Designing a nanobody against a Thermoprotei MoaD/ThiS family protein

The target was a MoaD/ThiS family protein from Thermoprotei.

Target sequence: MRVCIKFLGNLAELLGSEVCLELSRCSSIAEVMWSLIKEKNVPVVPEHLIFLSGGKSVSPEDSICRFNELYVIRTLQGG

Starting nanobody, numbered sequentially: QVQLVESGGGSVQAGGSLRLSCAASGSISGIDSMGWYRQAPGKQRELVAAIAPGDILIYADFVKGRFTISRDNAKNTVYLQMNSLKPEDTAVYYCKAGRSRDPYDPLVIPYWGQGTQVTVSS

Predicted starting complex, target first:
Amino acid sequence: MRVCIKFLGNLAELLGSEVCLELSRCSSIAEVMWSLIKEKNVPVVPEHLIFLSGGKSVSPEDSICRFNELYVIRTLQGG
Amino acid sequence: QVQLVESGGGSVQAGGSLRLSCAASGSISGIDSMGWYRQAPGKQRELVAAIAPGDILIYADFVKGRFTISRDNAKNTVYLQMNSLKPEDTAVYYCKAGRSRDPYDPLVIPYWGQGTQVTVSS
């Protein structure tokens, strides 16, 4: 299953503006983000990220397959 | 303590194909990712394709469906099938393996092969 994630702001410089992944199962957003963070060796953790779909914040514990489009921003300026 | 042996590099004309292989041996317990990076002269090493932790496949944007990563778990070997090769694909291709010590720690211990040259002539 293919999922594409859009990174905004300084995250785009670290991870790329869009990353597309092929998944063998519907993992949580947090699980997918940990895999990507580790592969790219980027100094972030999912707890410092906000996930958005349809203009609303979504939980990192949700299955990534529930969303047609996922945007990610960093919380460097607070929540 | 982890050895990565690459093979399959070489010279090919544009439009051609190559298949890279990377076999891992030694203390491979805990290796949870394998993939391919490349470096052209004067450029930074860049991701080409990887099988990341959780069996997530990642491809660089420049691949555009031309390359396919796969693996044979019984042989601890990862493959990169490269089709429709272009002169800009000319680089040294490095196999990388990663060991995560903790699922909640971003620290990954990387292991690198010696690299295999891929040269694509017009």
């Amino acid at each position: 299953m293919r999922v594409c994630i859009k990174f905004l702001g300084n995250l785009a410089e670290l991870l790329g503006s869009e990353v597309c992944l092929e998944l063998s199962r519907c993992s949580s957003i947090a699980e997918v983000m940990w895999s990507l963070i580790k592969e790219k060796n980027v100094p972030v953790v999912p707890e410092h990220l906000i996930f958005l779909s349809g203009g609303k914040s979504v939980s990192p514990e949700d299955s990534i397959c529930r969303f047609n489009e996922l945007y990610v921003i960093r919380t460097l300026q607070g929540g | 303590q982890v050895q990565l042996v690459e093979s399959g590099g070489g010279s090919v004309q544009a439009g051609g194909s190559l298949r890279l292989s990377c076999a891992a041996s030694g203390s491979i317990s805990g290796i949870d990712s394998m993939g391919w990076y490349r470096q052209a002269p004067g450029k930074q090493r860049e991701l080409v394709a990887a099988i990341a932790p959780g069996d997530i496949l990642i491809y660089a944007d420049f691949v555009k469906g031309r390359f396919t990563i796969s693996r044979d778990n019984a042989k601890n070997t990862v493959y990169l099938q490269m089709n429709s090769l272009k002169p800009e694909d000319t680089a040294v291709y490095y196999c990388k393996a990663g060991r995560s010590r903790d699922p909640y720690d971003p620290l990954v211990i990387p292991y690198w092969g010696q690299g295999t040259q891929v040269t694509v002539s017009s």

Every structure and binding outcome here is a prediction from a modelled interface, not a measurement.

Here's what P53->L in CDR2 and P106->E in CDR3 did to the starting binder: they sharply lowered predicted affinity. P53 had made a backbone hydrogen bond to target S35, and P106 had rested against target W34 and V45. The variant could not be placed reliably, so its contacts were unknown. A charged glutamate plausibly suited that greasy patch poorly, but the leucine could also have contributed. The starting design remained the current lead.

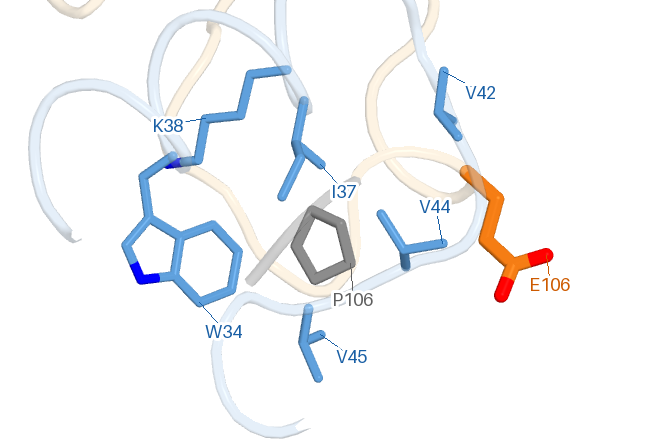
P106->E overlaid on the earlier pose near target W34, V42 and V45, with the old side chain gray, the new one orange and target residues blue. Each close-up shows one of several predicted models, with close polar atoms joined by dashes; the discussion ignores those that don't recur across predictions.

So here's the deal with the variant carrying D102->G and V108->A, both in CDR3: it was predicted to bind worse. The backbone of D102 had hydrogen bonded to target K38, and V108 had leaned on the same lysine. No dependable pose emerged. Glycine may have made the loop floppier, and alanine offered less surface to cover the lysine's hydrocarbon stem. Neither swap was kept.

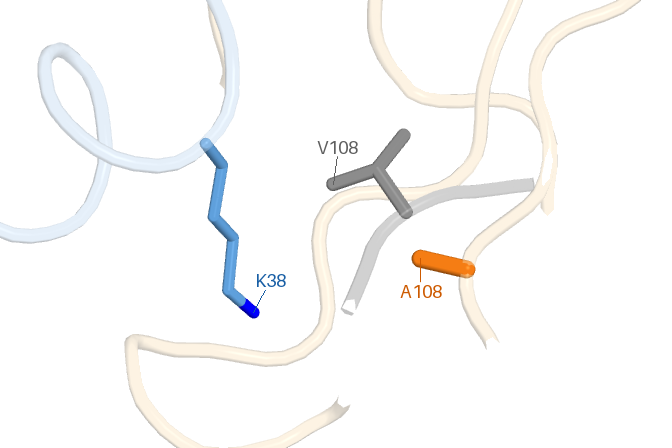
V108->A overlaid on the earlier pose beside target K38.

The binder was next altered by I58->V in CDR2 and D105->N in CDR3, and its modelled grip stayed about as it was. I58 had touched target L21, L36 and E39, while the shorter valine reached only the leucines. D105 had grazed target W34 and K38, and asparagine found no lasting partner. Binder D102 and P103 also lost their backbone bonds to target K38, and binder Y104 left target W34. The contacts didn't explain why these losses cost so little. The current lead stayed.

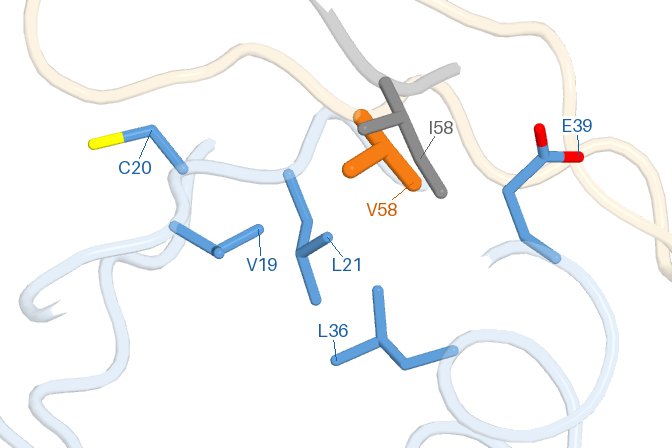
I58->V with target L21, L36 and E39.

The binder was changed by Y59->I in CDR2, and what followed was weaker predicted binding. The tyrosine had lain against target E22, and with isoleucine the model could not settle on a pose. Since this swap came alone, it pointed to a role for Y59, perhaps because a flat ring covered the glutamate better than a branched chain could. The tyrosine was retained.

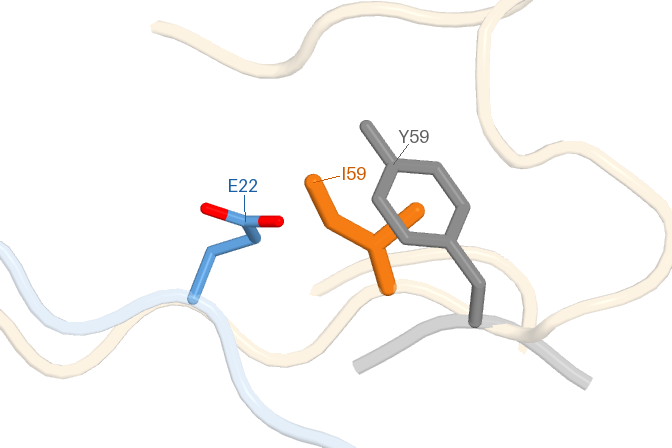
Y59->I next to target E22.

On the matter of S100->T in CDR3, computed binding suffered badly. Serine had sat against target K38, and the threonine variant had no trustworthy pose. Threonine keeps the hydroxyl but adds a methyl close to the backbone, so crowding or a change in loop shape was a reasonable guess. The swap was dropped.

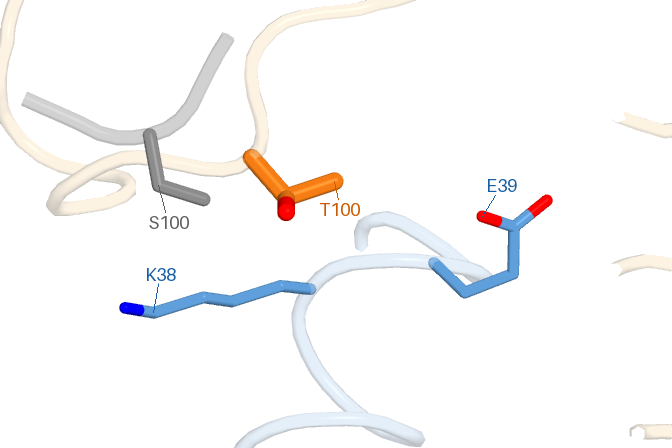
S100->T near target K38 and E39.

Here's what P53->H in CDR2 and G98->T in CDR3 did: they raised predicted affinity. Histidine preserved the backbone bond to target S35 and added contact with target W34 and K38. Position 98 had no lasting target contact before or after, so any effect of the threonine was presumably on loop shape.

CDR3 also rearranged. Binder D105 gained a backbone bond to target K38, and binder P106 reached target P43 and V44. Meanwhile, binder A50, P103 and Y104 lost their contacts with target E39, K38 and W34, respectively. Neither swap could take the credit alone, and both went into the current lead.

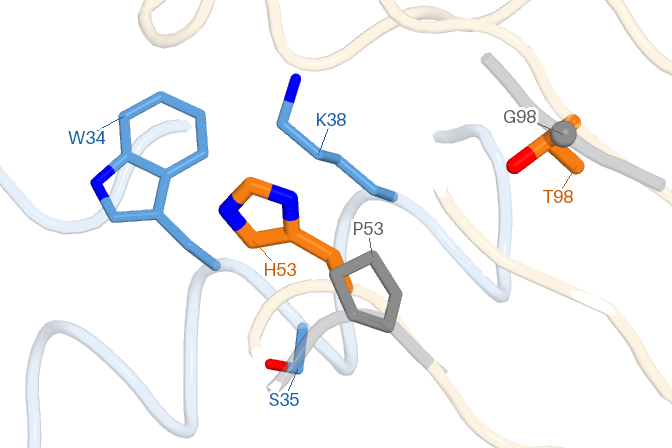
P53->H and G98->T with target W34, S35 and K38.

So here's the deal with the variant combining H53->P and the CDR3 swap D105->E: it was predicted to bind far worse. H53 had engaged target W34, S35 and K38, and the backbone of D105 had bonded to that lysine. The variant gave no reliable pose. Losing the histidine's surface may have hurt, and the longer glutamate may have disturbed the CDR3 turn, but the two could not be separated. Both were discarded.

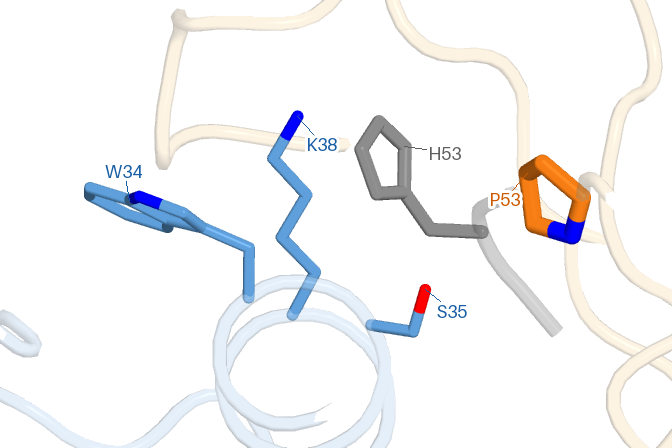
H53->P near target W34, S35 and K38.

The binder was altered by H53->Q together with D102->R and L107->I in CDR3, and its modelled grip loosened greatly. Glutamine kept the backbone bond to target S35 and hydrogen bonded to K38, but gave up the histidine's contact with W34. R102 only brushed target K38, as the aspartate had. L107 had covered target N41, V42 and P43, whereas isoleucine made no steady contact.

Binder Y104 regained target W34, but binder K96 lost its salt bridge to target E39, binder D105 its bond to K38 and binder P106 its contact with P43. Those losses together plausibly explained the drop, and the current lead was unchanged.

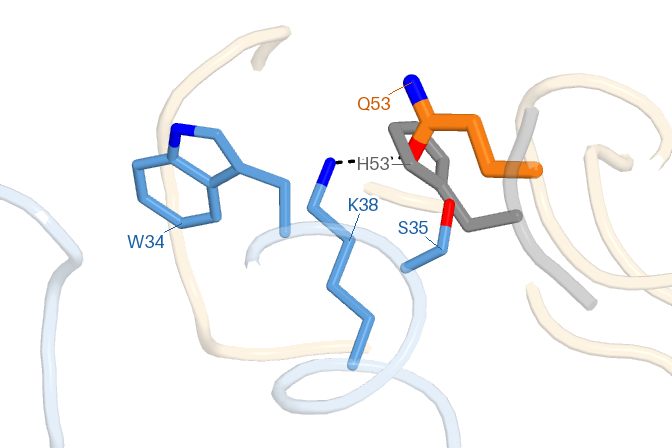
H53->Q with target W34, S35 and K38.

The binder was changed by S33->T in CDR1, along with H53->D and D105->L. What followed was a severe loss of predicted binding. S33 had only skimmed target E39, while H53 and D105 had both engaged target K38. The swaps replaced a ring with a small acid and a charged loop residue with a greasy one, but without a credible pose the cause stayed unclear. None was kept.

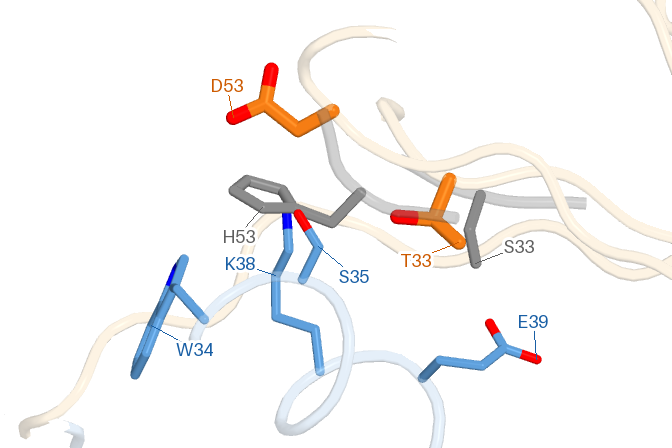
H53->D and S33->T near target W34, S35, K38 and E39.

On the matter of G54->S and I58->L in CDR2 with P103->V in CDR3, computed binding suffered. Locally, each swap added something. S54 made a backbone bond to target R25, which glycine had only grazed. L58 kept target L21 and added E39, and V103 turned a glancing contact with target K38 into a backbone bond. Binder Y104 also returned to target W34.

However, binder H53 came off target K38 and binder L107 off P43. The contacts alone didn't explain the net loss, though replacing a glycine and a proline could have strained the loops. The variant was set aside.

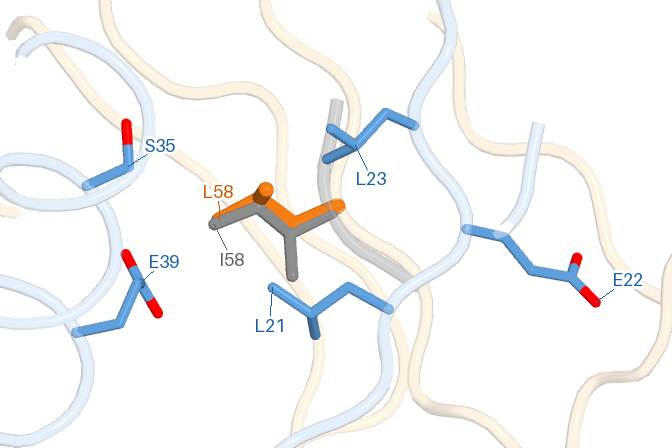
I58->L near target L21, L23 and E39, with the old binder overlaid on the new pose.

Here's what S100->K did: it lowered predicted affinity. In the current lead, this serine hydrogen bonded to target K38, and lysine made no stable contact in its place. Binder D105 also lost its bond to target K38, and binder P106 slipped off target P43 and V44. Like charges may have repelled, but since neutral threonine had also hurt, a need for a small side chain fitted both results better. Serine stayed.

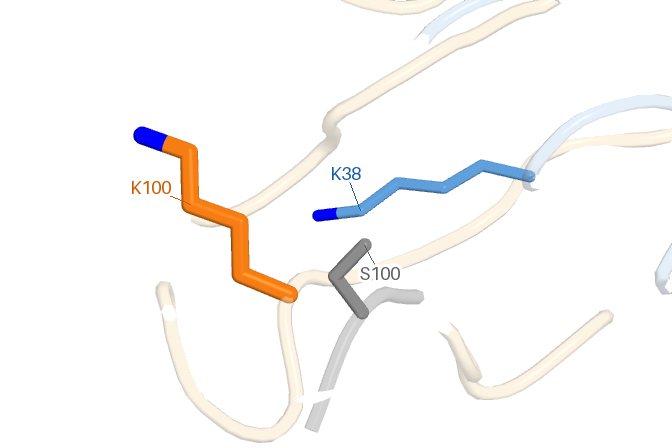
S100->K beside target K38.

So here's the deal with the variant carrying S33->W plus Y104->M and V108->S in CDR3: it was expected to bind far worse. S33 and Y104 had been in only faint contact with target E39 and W34, respectively. V108 had done more, nestling against target K38 and N41 and making a backbone bond to N41. No convincing pose was found. Tryptophan may have been too bulky and serine too small and polar, though neither was tested alone. The current lead held.

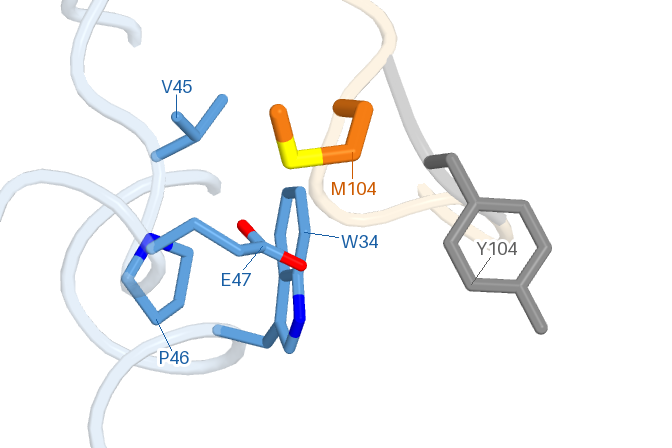
Y104->M overlaid on the earlier pose near target W34, V45 and P46.

The binder was altered by S33->I and I58->P, and its predicted grip was much weakened. S33 had been at the fringe of target E39, and I58 had rested on target L21. The new placement was uncertain. Proline lacks a backbone NH and may have distorted the CDR2 strand that paired with target E22, while isoleucine offered target E39 no polar partner. Both swaps were dropped.

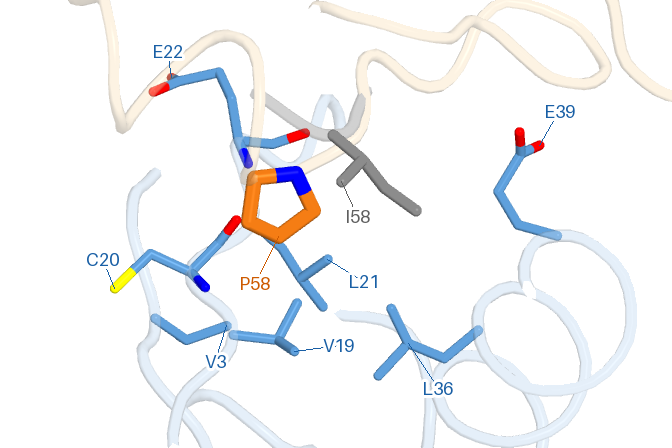
I58->P overlaid on the earlier pose near target L21, E22 and L36.

The binder was changed by D55->L and I56->K in CDR2 with Y104->Q in CDR3. What followed was a large impairment of modelled binding. D55 and Y104 had only lightly met target S24 and W34, respectively, whereas I56 had fitted against target E31 and V32. The variant had no dependable pose. Putting a charge where a hydrophobic side chain had sat was a likely problem, even with a glutamate nearby, but the other swaps could have contributed. Nothing was carried forward.

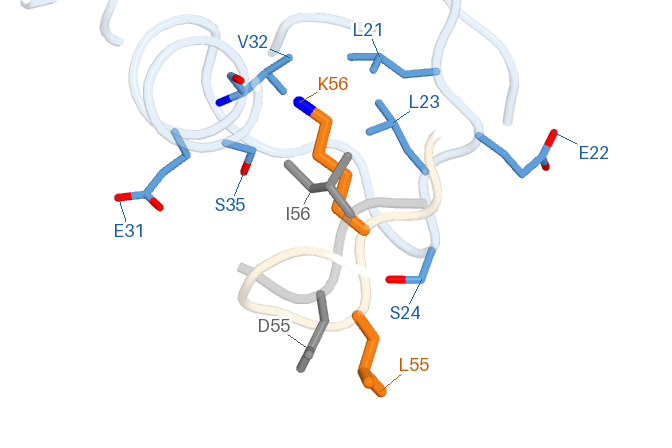
I56->K and D55->L overlaid on the earlier pose near target L23, S24, E31 and V32.

On the matter of S33->N, H53->P and P106->W, predicted binding improved. Where serine had hardly reached target E39, asparagine hydrogen bonded to it and to the backbone of target S35. Tryptophan covered target N41, V42 and P43, shifting from the proline's patch of P43, V44 and V45. P53 made no lasting contact, so the histidine's interactions were evidently dispensable in this setting.

Binder D32 gained a salt bridge to target K38, and binder A50 and A52 settled against target E39 and S35, respectively. Binder D105 lost its bond to target K38, and binder L107 left N41 and V42, where the tryptophan now lay. All three swaps entered the current lead.

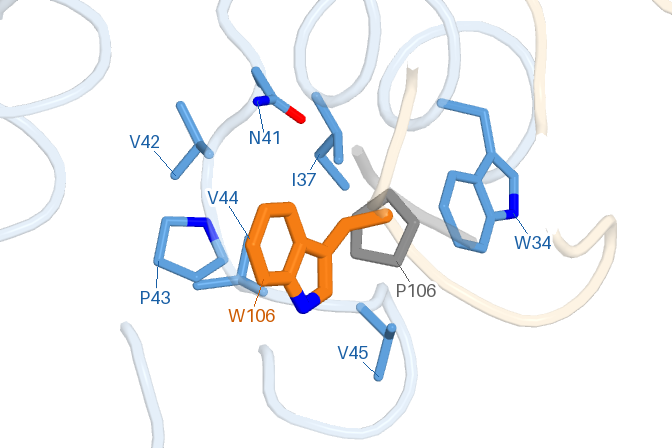
P106->W with target N41, V42, P43 and V45.

Here's what N33->S and W106->P did: they cut predicted affinity steeply. Serine lost the asparagine's hydrogen bonds and just grazed target E39, while proline returned to target P43, V44 and V45. Binder A50 left target E39, and binder I56 left L21 and L23. New contacts from binder G54, L57 and D61 to target R25, S24 and R2, respectively, did not compensate. This reversal suggested that N33, W106 or both had driven the previous gain, and both stayed.

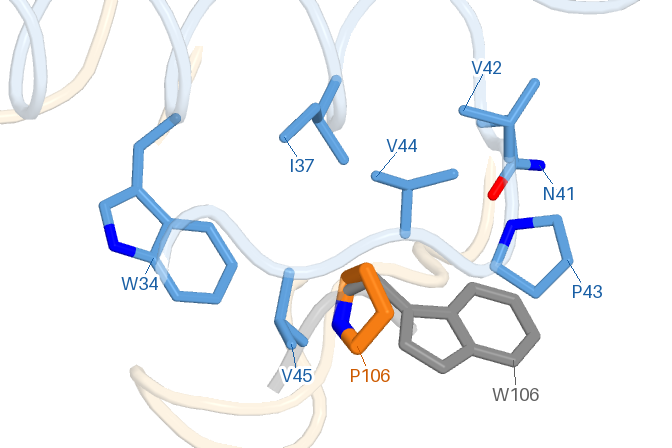
W106->P with target N41, V42, P43 and V45.

So here's the deal with the L57->K variant in CDR2: it was predicted to bind better. Lysine kept the backbone-to-backbone hydrogen bond with target E22, although the leucine's side-chain contact there disappeared. Binder D55 now touched and hydrogen bonded to target S24, while binder I58 lost contact with S35. A positive charge near a glutamate may have helped, but no salt bridge appeared, so the contacts explained the gain only partly. This variant became the current lead.

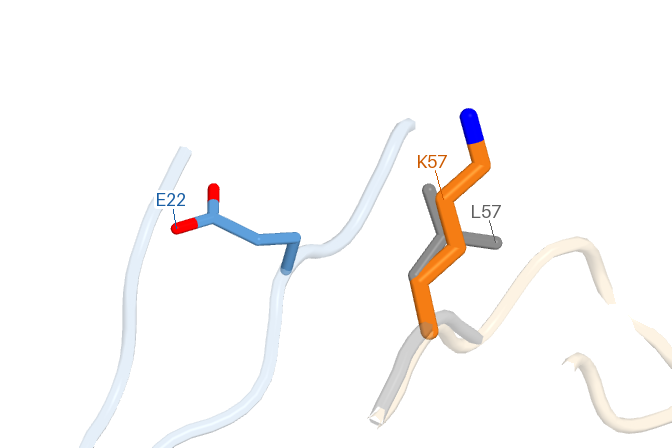
L57->K beside target E22.

The binder was altered by N33->Y, and its computed grip loosened drastically. Tyrosine lay against target S35 and K38 but lost the asparagine's hydrogen bonds to S35 and E39. Binder D32's salt bridge to target K38 went too, along with the backbone bonds from binder P103 to K38 and binder V108 to N41. This single swap suggested that the site needed a compact polar group, and that a large ring pushed neighboring contacts apart. N33 was retained.

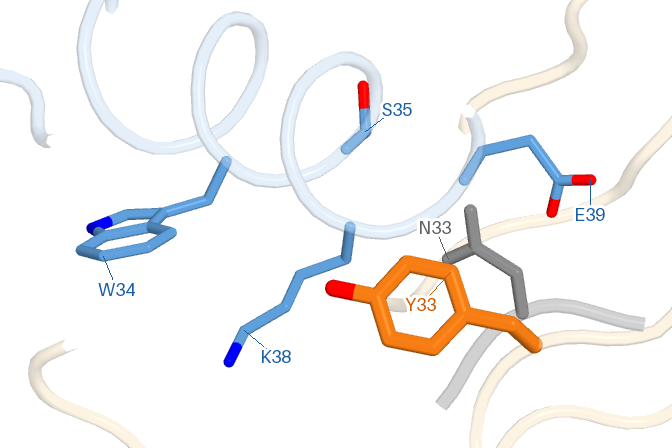
N33->Y with target W34, S35, K38 and E39.

The best design overall carried S33->N, L57->K, G98->T and P106->W. It had a confidently modelled interface and was predicted to bind far better than the start.

Final sequence: QVQLVESGGGSVQAGGSLRLSCAASGSISGIDNMGWYRQAPGKQRELVAAIAPGDIKIYADFVKGRFTISRDNAKNTVYLQMNSLKPEDTAVYYCKATRSRDPYDWLVIPYWGQGTQVTVSS

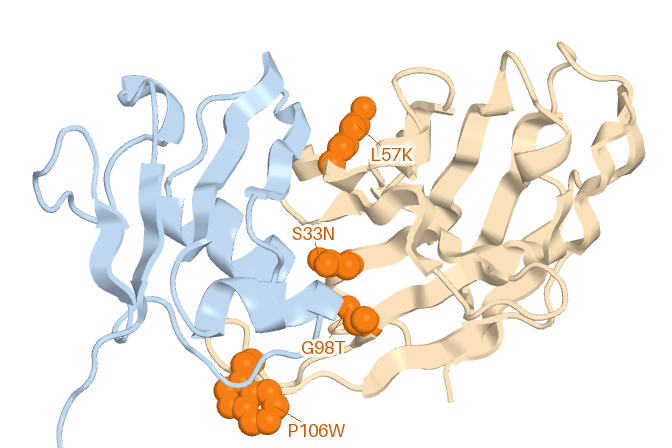
The whole final complex, with the target pale blue, the binder pale orange and side chains that differ from the start as orange spheres.

The predictions favored a binder that surrounded the end of the target's helix with well-fitted polar groups. Target E39 took hydrogen bonds from binder N33 and framework Y37, plus a salt bridge from K96. Target K38 was met by an acid at binder 32, a small serine at 100 and the backbone of P103. Asparagine at binder 33 also bonded to target S35, and did much better than tyrosine.

On one flank, the models favored hydrophobic residues at binder 56 and 58 over target L21, L23, V32 and L36, with lysine at 57 pairing through its backbone to target E22 and tyrosine at 59 lying against it. On the other, they favored binder W106 over the target's N41 to P43 loop and V108 against K38 and N41, although neither was tested alone. Binder T98 was never isolated either.

The clearest things to avoid, on these predictions, were larger side chains at binder 100, a bulky ring at 33 and isoleucine at 59. More tentatively, since they came with other swaps, the models disfavored lysine at 56, proline at 58, glutamate at 106 and smaller side chains at 108.